Minibinder design against the capsid protein of Satellite tobacco necrosis virus 1

A histidine just past the end of a long helix marked the middle of this site on the capsid protein of Satellite tobacco necrosis virus 1. To one side lay the helix, with a mix of basic and nonpolar side chains, and to the other lay a group of beta strands. The starting design, a helical minibinder of 93 residues, reached across both.

Target sequence: MAKQQNNRRKSATMRAVKRMINTHLEHKRFALINSGNTNATAGTVQNLSNGIIQGDDINQRSGDQVRIVSHKLHVRGTAITVSQTFRFIWFRDNMNRGTTPTVLEVLNTANFMSQYNPITLQQKRFTILKDVTLNCSLTGESIKDRIINLPGQLVNYNGATAVAASNGPGAIFMLQIGDSLVGLWDSSYEAVYTDA

Starting binder sequence: HKFEKEFKKVMSDKFLDKLGEKLAKEIVSEGVSEEEVKNQIFEDFKKLVDLLIDEMKNYSKEERIELLEDLIEEYKDKPVLQEFFEHALKFYQ

In silico complex, binder last:
Amino acid sequence: MAKQQNNRRKSATMRAVKRMINTHLEHKRFALINSGNTNATAGTVQNLSNGIIQGDDINQRSGDQVRIVSHKLHVRGTAITVSQTFRFIWFRDNMNRGTTPTVLEVLNTANFMSQYNPITLQQKRFTILKDVTLNCSLTGESIKDRIINLPGQLVNYNGATAVAASNGPGAIFMLQIGDSLVGLWDSSYEAVYTDA
Amino acid sequence: HKFEKEFKKVMSDKFLDKLGEKLAKEIVSEGVSEEEVKNQIFEDFKKLVDLLIDEMKNYSKEERIELLEDLIEEYKDKPVLQEFFEHALKFYQ
């Protein structure tokens, strides 16, 4: 073979090997911290996985899909008055099309004791990763934590930046809802992933 | 295919399982099954072996050695990957 043709073949092989390593064997890390949030009686939904933006850095993705190898959610509730209840629902939206799910899409009512929405439950739209309730009180344990570590799955993206429209099928979220308008919560999300 | 068979004897399941264990220990947070992550990584290393076989099957011995040496240099800052390619080069030693 001609030297130029051999160099092209070697370069193509190097690219194929690097792509395989980048997508399967080069692990990346992403972290997102939300601190000092007020307990929400109507609930809020936080975007988590859309924080992995497209780019070349160790905390970014090269394409429109990642494989989460493992991920961790750390949640904390802090009582400000006599007592507060904090509920955290960590979930995957299997049918996401570039939105932040609403509280009522996940829960049947906007109440911290609510059951899941029966329609989206039957559709299997959401996978509940963990549903945690922290009961905090000034006369007992005023600060409570929970740390959850789970293996992950594929996450798809419809855009390059950290906006709701960038979410795709498999996007990861956290719903926070509580029994009062006071009390503070914090969360930390960490993902170890590869480009897919 | 004699090359595929002999190359896989060097890049054995035992060796790839050991690399999977090393890499899993680097990345797994407490509370996640290290064994499940190790097994996924083991399978990914097996895919990398298959890719190398497919890409190199029509290379000369000298071309394969040069490729593996370039890969060792490319991944010199990633010890588990460097070990993988160094081990692969032993096929020719």

Nothing was measured in a laboratory: every structure was computed, and every effect was judged from the predicted interface. Each round made one or more mutations in the incumbent, meaning the best binder up to that point, and the result was compared with that incumbent.

Round 1. Ile27→Val shortened a side chain in the binder's second helix that rested against target His27 and Val192. The predicted stability of the complex was essentially unchanged, and the starting design remained the incumbent. Valine reached the same two target residues, which suggested that isoleucine's extra methyl group added little in this setting.

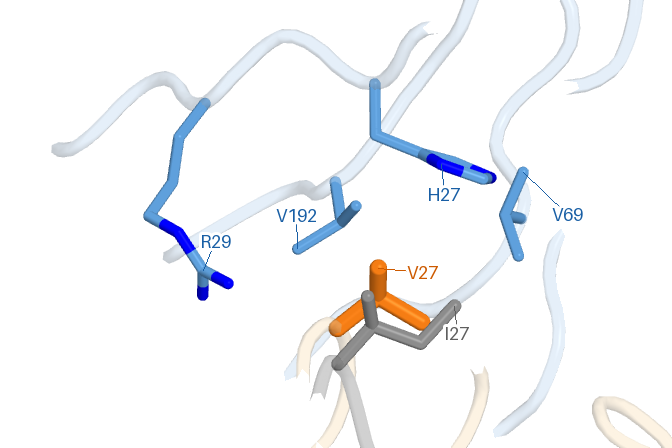
Binder Ile27→Val, with the old side chain in gray, the new one in orange, and target His27, Arg29, Val69 and Val192 in blue. These views use one predicted model apiece and draw its polar contacts as dashes; only those that persist from model to model count as bonds in the text.

Round 2. Leu19→Ala + Val32→Met + Leu67→Val changed three separate parts of the binder. Leu19 had no lasting contact with the target, Val32 lay in a loop against target Asn149 and Leu150, and Leu67 in the fourth helix sat on target Thr13 and Met14. Together the mutations were predicted to destabilize the complex, and they were dropped. Met32 spread over target Ser70, His71, Lys72, Glu190 and Val192, but Val67 only grazed target Arg9 and Met14. Poorer packing on the target helix may have outweighed any gain on the strands, although the three effects could not be separated.

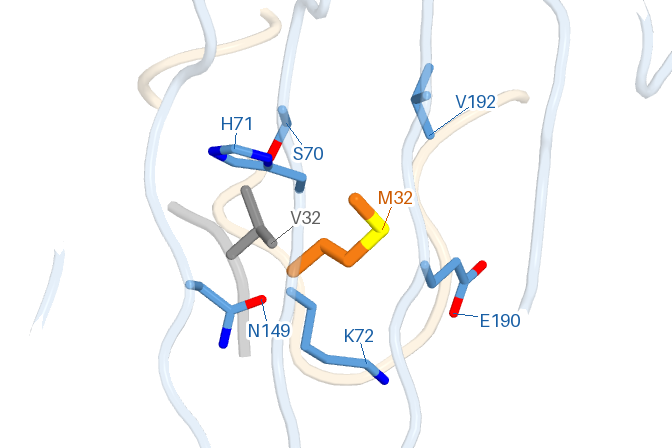
Binder Val32→Met near target Ser70, His71, Lys72, Asn149, Glu190 and Val192, with the old binder superimposed on the new pose.

Round 3. Val28→Ala + Val32→Phe + Leu71→Phe combined two loop mutations with one in the fourth helix. Val28 had made no consistent contact, Val32 had leaned on target Asn149 and Leu150, and Leu71 had touched target Met14 and Val17. This set was predicted to stabilize the complex, and all three mutations entered the incumbent. Phe32 lay across target Ser70, His71, Lys72, Glu190, Ala191 and Val192, while Phe71 kept leucine's partners and Ala28 stayed out of the interface. A flat ring covering neighboring strands was a plausible source of the gain, but no variant tested it alone.

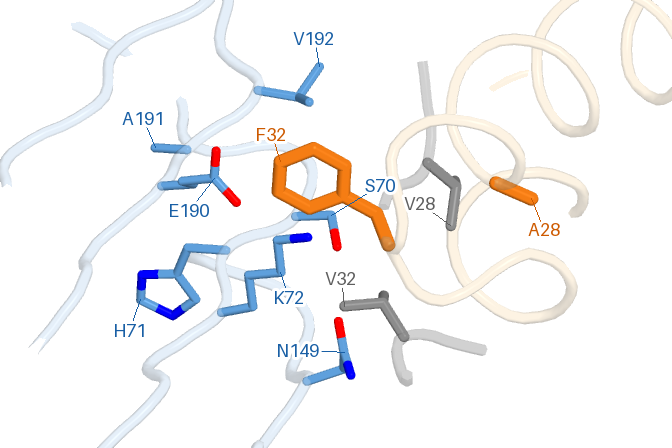
Binder Val32→Phe and Val28→Ala with target Ser70, His71, Lys72, Asn149, Glu190, Ala191 and Val192, the old binder overlaid on the new pose.

Round 4. Ser33→Asp put a negative charge on a binder loop residue that only brushed target Ser70 and Asn149. The mutation was predicted neither to stabilize nor to destabilize the complex appreciably, so serine stayed. Aspartate made the same glancing contacts, and a short polar side chain there probably faced mostly water.

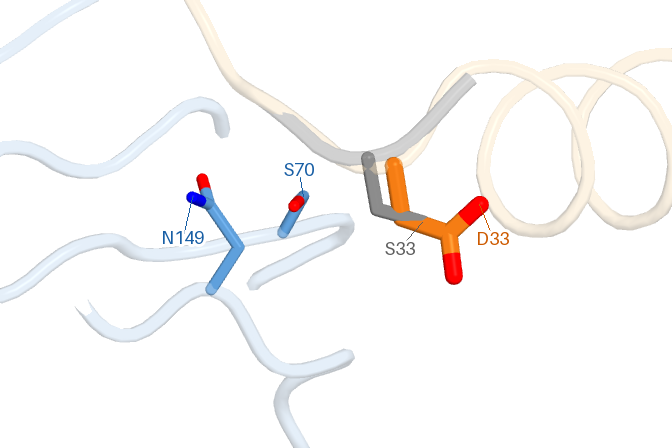
Binder Ser33→Asp beside target Ser70 and Asn149.

Round 5. Glu55→Asn altered a residue in the binder's third helix that lay against target Thr13 and hydrogen bonded to it. Predicted stability held about level, and the incumbent was retained. Asparagine preserved both the contact and the hydrogen bond. Since a threonine hydroxyl can pair with an amide as well as with a carboxylate, the charge appeared dispensable.

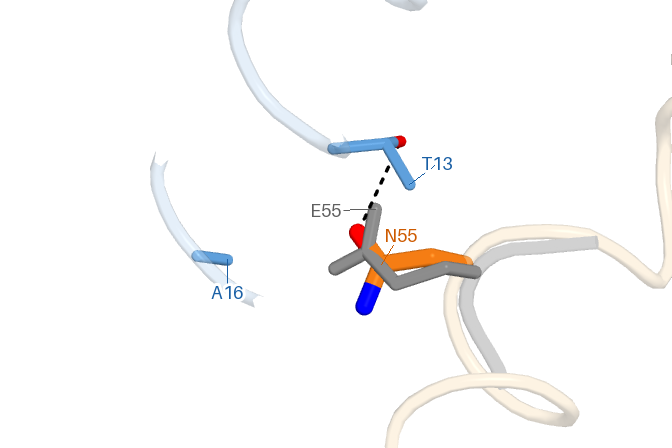
Binder Glu55→Asn with target Thr13 and Ala16.

Round 6. Leu67→Ser replaced a binder leucine that, in this incumbent, nestled among target Lys10, Thr13 and Met14. It was predicted to destabilize the complex and was discarded. Serine kept only a faint contact with target Lys10. A small polar group presumably could not cover the methionine and the nonpolar parts of its neighbors. This agreed with the thin contacts of valine in round 2, and here the mutation had been made alone.

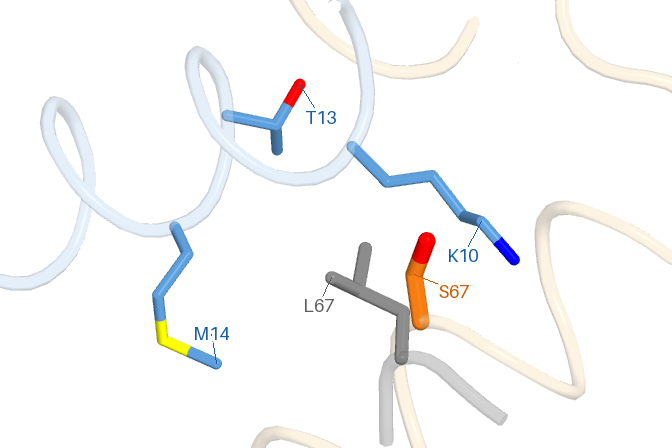
Binder Leu67→Ser facing target Lys10, Thr13 and Met14.

Round 7. Glu66→Asp shortened an acidic residue in the binder's fourth helix that ran alongside target Lys10 and formed a salt bridge with it. The prediction showed no real change in stability, and glutamate was kept. Aspartate gave up the packing but held the salt bridge, so side chain length seemed to matter little while the charges could still meet.

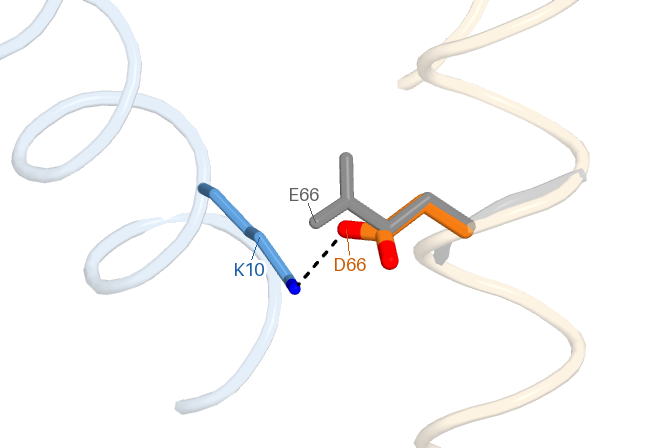
Binder Glu66→Asp next to target Lys10.

Round 8. Ser33→His placed a ring where the binder's serine had lightly touched target Ser70 and Asn149. The complex was predicted to be destabilized, and the incumbent stood. His33 itself gained contacts, hydrogen bonding to target Asn149 and resting on it and on Leu150. Nearby, however, binder Glu30 lost its salt bridge to target Arg29 and its backbone hydrogen bond to target Lys72. Fitting the larger residue may have rearranged the loop at a cost that the new contacts did not repay.

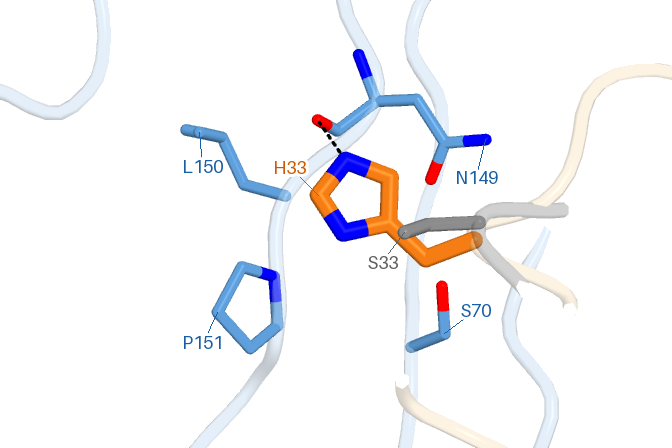
Binder Ser33→His with target Ser70, Asn149, Leu150 and Pro151.

Round 9. Glu36→Leu removed a charge near the start of the binder's third helix, where glutamate had lain against target Pro151. The mutation was predicted to stabilize the complex and was carried forward. Leucine covered both Leu150 and Pro151 of the target, and binder Ser33 gained packing and a backbone hydrogen bond with target Asn149. Those leucine and proline side chains offer a carboxylate no partner, so a hydrocarbon was probably the better match.

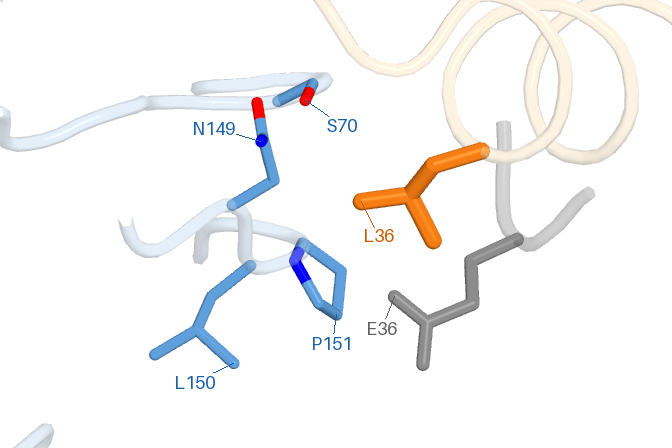
Binder Glu36→Leu near target Ser70, Asn149, Leu150 and Pro151.

Round 10. Ile27→Phe + Leu48→Ala + Asn58→Arg spanned both halves of the interface. Ile27 had contacted target His27, Arg29 and Val192, with a backbone hydrogen bond to the arginine. Leu48 had sat on target Met20 and Ile21, and Asn58 had skimmed target Arg9. A large destabilization was predicted, and none of the mutations was kept. The binder shifted on the target: Phe27 kept the same neighbors without the hydrogen bond, Ala48 touched only target Leu25, and Arg58 found no lasting partner. Binder Leu36 also came away from target Leu150 and Pro151. Added bulk at position 27, a gap at position 48, or both could have caused the shift.

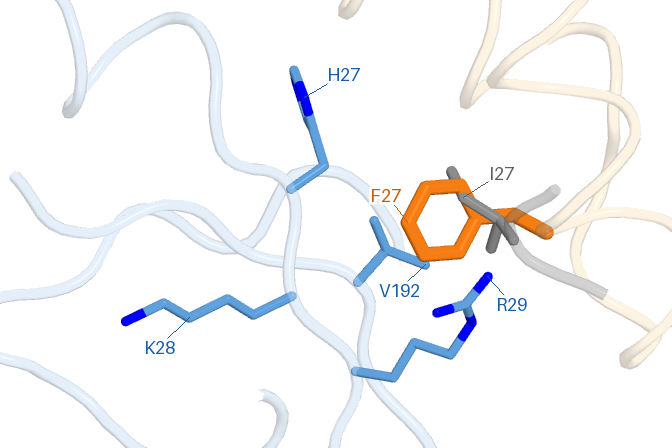
Binder Ile27→Phe with target His27, Lys28, Arg29 and Val192, the old binder superimposed on the new pose.

Round 11. Leu36→Gln set an amide in place of the binder leucine covering target Leu150 and Pro151. This was predicted to destabilize the complex, so leucine remained. Glutamine still touched both residues and added a hydrogen bond to the backbone of target Asn149, while binder Ser33 lost its own bond to that residue. One hydrogen bond had apparently been traded for another, leaving a polar group on a surface better suited to leucine.

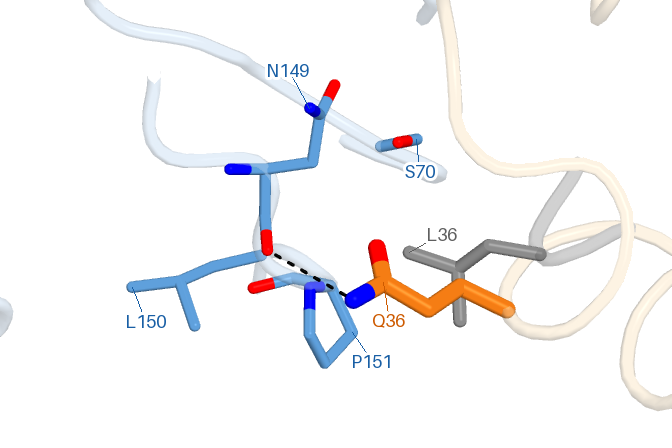
Binder Leu36→Gln beside target Ser70, Asn149, Leu150 and Pro151.

Round 12. Ile27→Val was made again, now in a binder carrying the mutations from rounds 3 and 9. Here isoleucine touched target His27, Arg29 and Val192, and its backbone hydrogen bonded to the arginine. Valine was predicted to stabilize the complex slightly, and this design became the incumbent. It kept the hydrogen bond and the contacts with target His27 and Val192 but no longer pressed on Arg29, and binder Ser29 gained a hydrogen bond to target Glu190. Because the same mutation had been neutral in round 1, the small benefit probably depended on the altered surroundings, perhaps by giving the loop room to settle.

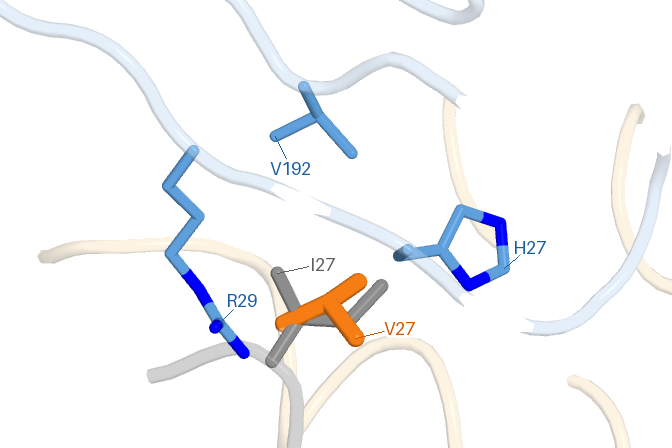
Binder Ile27→Val among target His27, Arg29 and Val192.

Round 13. Val27→Tyr + Leu36→Asn + Glu55→Leu changed three contacting residues. Val27 had rested on target His27 and Val192, Leu36 had covered target Asn149, Leu150 and Pro151, and Glu55 had hydrogen bonded to target Thr13. The combination was predicted to destabilize the complex greatly and was rejected. Tyr27 hydrogen bonded to target His27, but the backbone bonds from binder positions 26 and 27 to target Arg29 disappeared. Asn36 reached only target Leu150 and Pro151, and Leu55 touched target Thr13 without a hydrogen bond. Each mutation could have contributed, though as in round 10 an aromatic residue at position 27 coincided with lost backbone bonding.

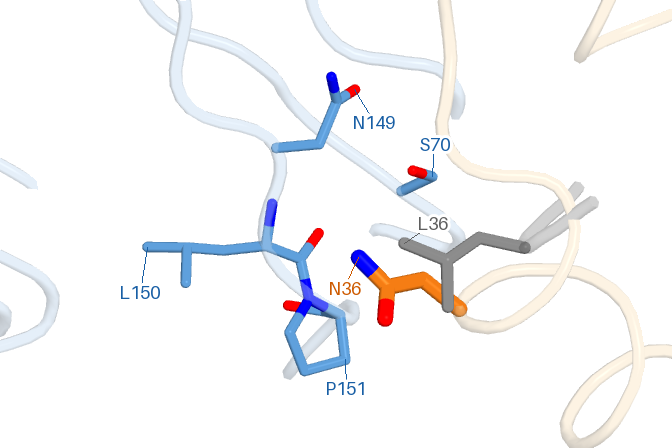
Binder Leu36→Asn with target Ser70, Asn149, Leu150 and Pro151.

Round 14. Leu36→Gln was repeated with Val27 present, in a binder whose leucine lay over target Asn149, Leu150 and Pro151. Once more the prediction was a destabilized complex, and the incumbent was unchanged. Glutamine hydrogen bonded to target Ser70 and to the backbone of target Leu150, while binder Glu26 and Val27 lost their backbone bonds to target Arg29. Glutamine had now found different polar partners in two backgrounds and trailed leucine in both, which strengthened the case for a nonpolar residue.

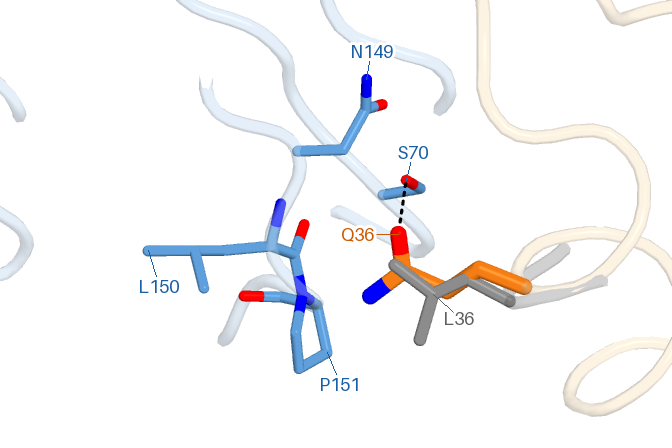
Binder Leu36→Gln near target Ser70, Asn149, Leu150 and Pro151.

Round 15. Ser33→Gln lengthened the binder loop residue that by now sat against target Asn149 and made a backbone hydrogen bond to it. The mutation was predicted to destabilize the complex and was not adopted. Glutamine held those contacts and also reached target His71, but binder Glu26 and Val27 lost their backbone bonds to target Arg29. As with histidine in round 8, a larger side chain seemed to gain local contact while disturbing the preceding stretch of the binder.

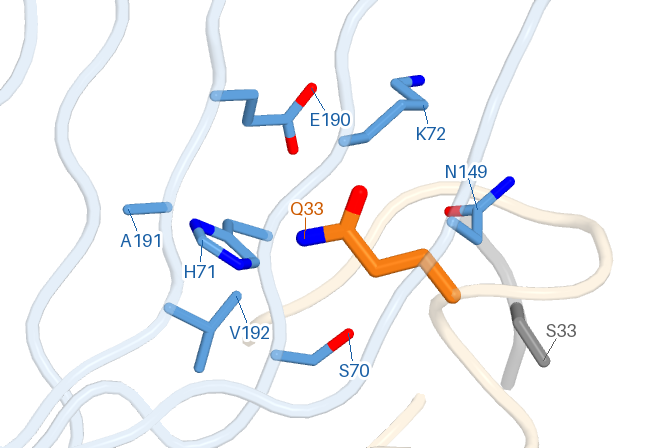
Binder Ser33→Gln with target Ser70, His71, Lys72, Asn149, Glu190, Ala191 and Val192.

Round 16. Leu51→Ile moved the branch point of a side chain in the binder's third helix that touched target Val17 and Met20. Destabilization was predicted, and leucine was retained. Isoleucine kept target Met20 but lost Val17. The two side chains are equal in size and similarly hydrophobic, so shape was the likely cause, with isoleucine holding more of its bulk close to the backbone.

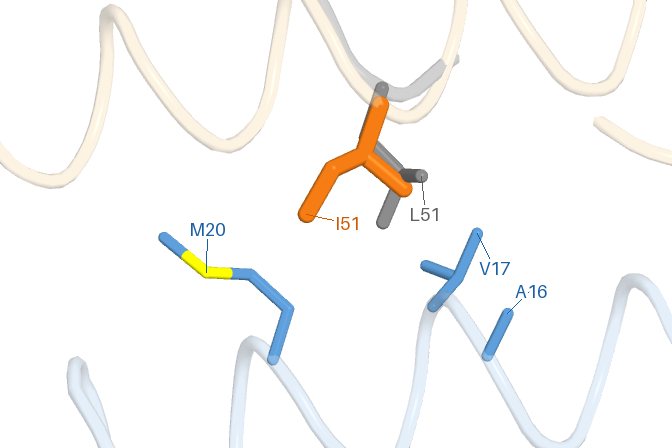
Binder Leu51→Ile facing target Ala16, Val17 and Met20.

Round 17. Glu55→Tyr + Asn58→Tyr + Leu81→Phe introduced three aromatic rings opposite the target helix. Glu55 had hydrogen bonded to target Thr13, Asn58 had scarcely met target Arg9, and Leu81 in the fifth helix had rested on target Ile21 and Leu25. The set was predicted to destabilize the complex severely, and the incumbent stayed. Tyr55 lay on target Thr13 and Ala16 without the hydrogen bond, Tyr58 remained marginal, and Phe81 added target Glu26 to leucine's contacts. Farther off, the backbone bonds from binder Val27 to target Arg29 and from binder Gly31 to target Asn149 were lost. The extra bulk may have strained the overall fit, but no single mutation could be blamed.

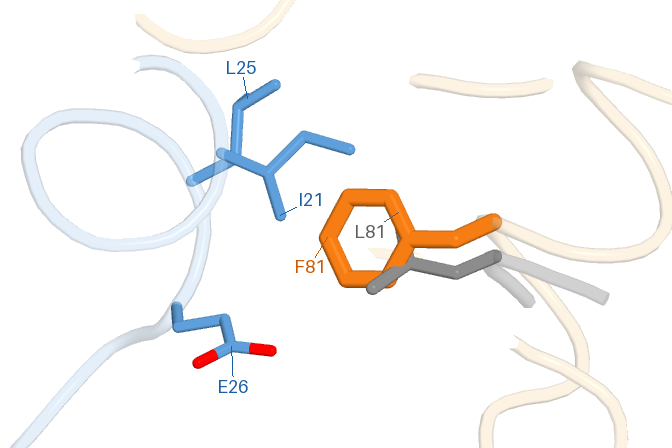
Binder Leu81→Phe with target Ile21, Leu25 and Glu26.

The best design overall was the incumbent from round 12, which carried Ile27→Val + Val28→Ala + Val32→Phe + Glu36→Leu + Leu71→Phe. Together these mutations were predicted to stabilize the complex greatly relative to the start, and the interface was modelled with confidence.

Final binder sequence: HKFEKEFKKVMSDKFLDKLGEKLAKEVASEGFSEELVKNQIFEDFKKLVDLLIDEMKNYSKEERIELLEDFIEEYKDKPVLQEFFEHALKFYQ

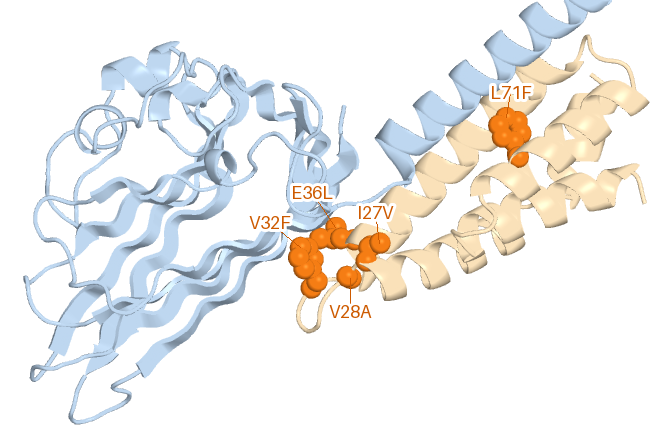
The whole final complex, with the target in pale blue, the binder in pale orange, and side chains that differ from the start as orange spheres.

Along the target helix, the predictions favored well-fitted nonpolar side chains. The clearest cases were binder Leu67 on target Thr13 and Met14, and binder Leu51 on target Val17 and Met20. Binder Phe45, Leu48, Phe71, Tyr75, Leu81 and Phe85 completed that face, though none was tested alone. Binder Glu63, Glu66 and Glu74 paired with target Arg9, Lys10 and Lys18, respectively. Aspartate served about as well at binder position 66, as did asparagine at position 55, where it kept the hydrogen bond to target Thr13.

Around target His27 and the strands, the predictions favored a compact aliphatic residue at binder position 27, a small residue at 33, and leucine at 36 over target Leu150 and Pro151. Phenylalanine at binder position 32 was favored as part of a combination. They argued against serine at 67, isoleucine at 51, glutamate or glutamine at 36, and large side chains at 33. Aromatic residues at 27 also looked unfavorable, although they were seen only alongside other mutations. Extra local contacts tended not to improve predicted stability when the binder also lost its bonds to target Arg29.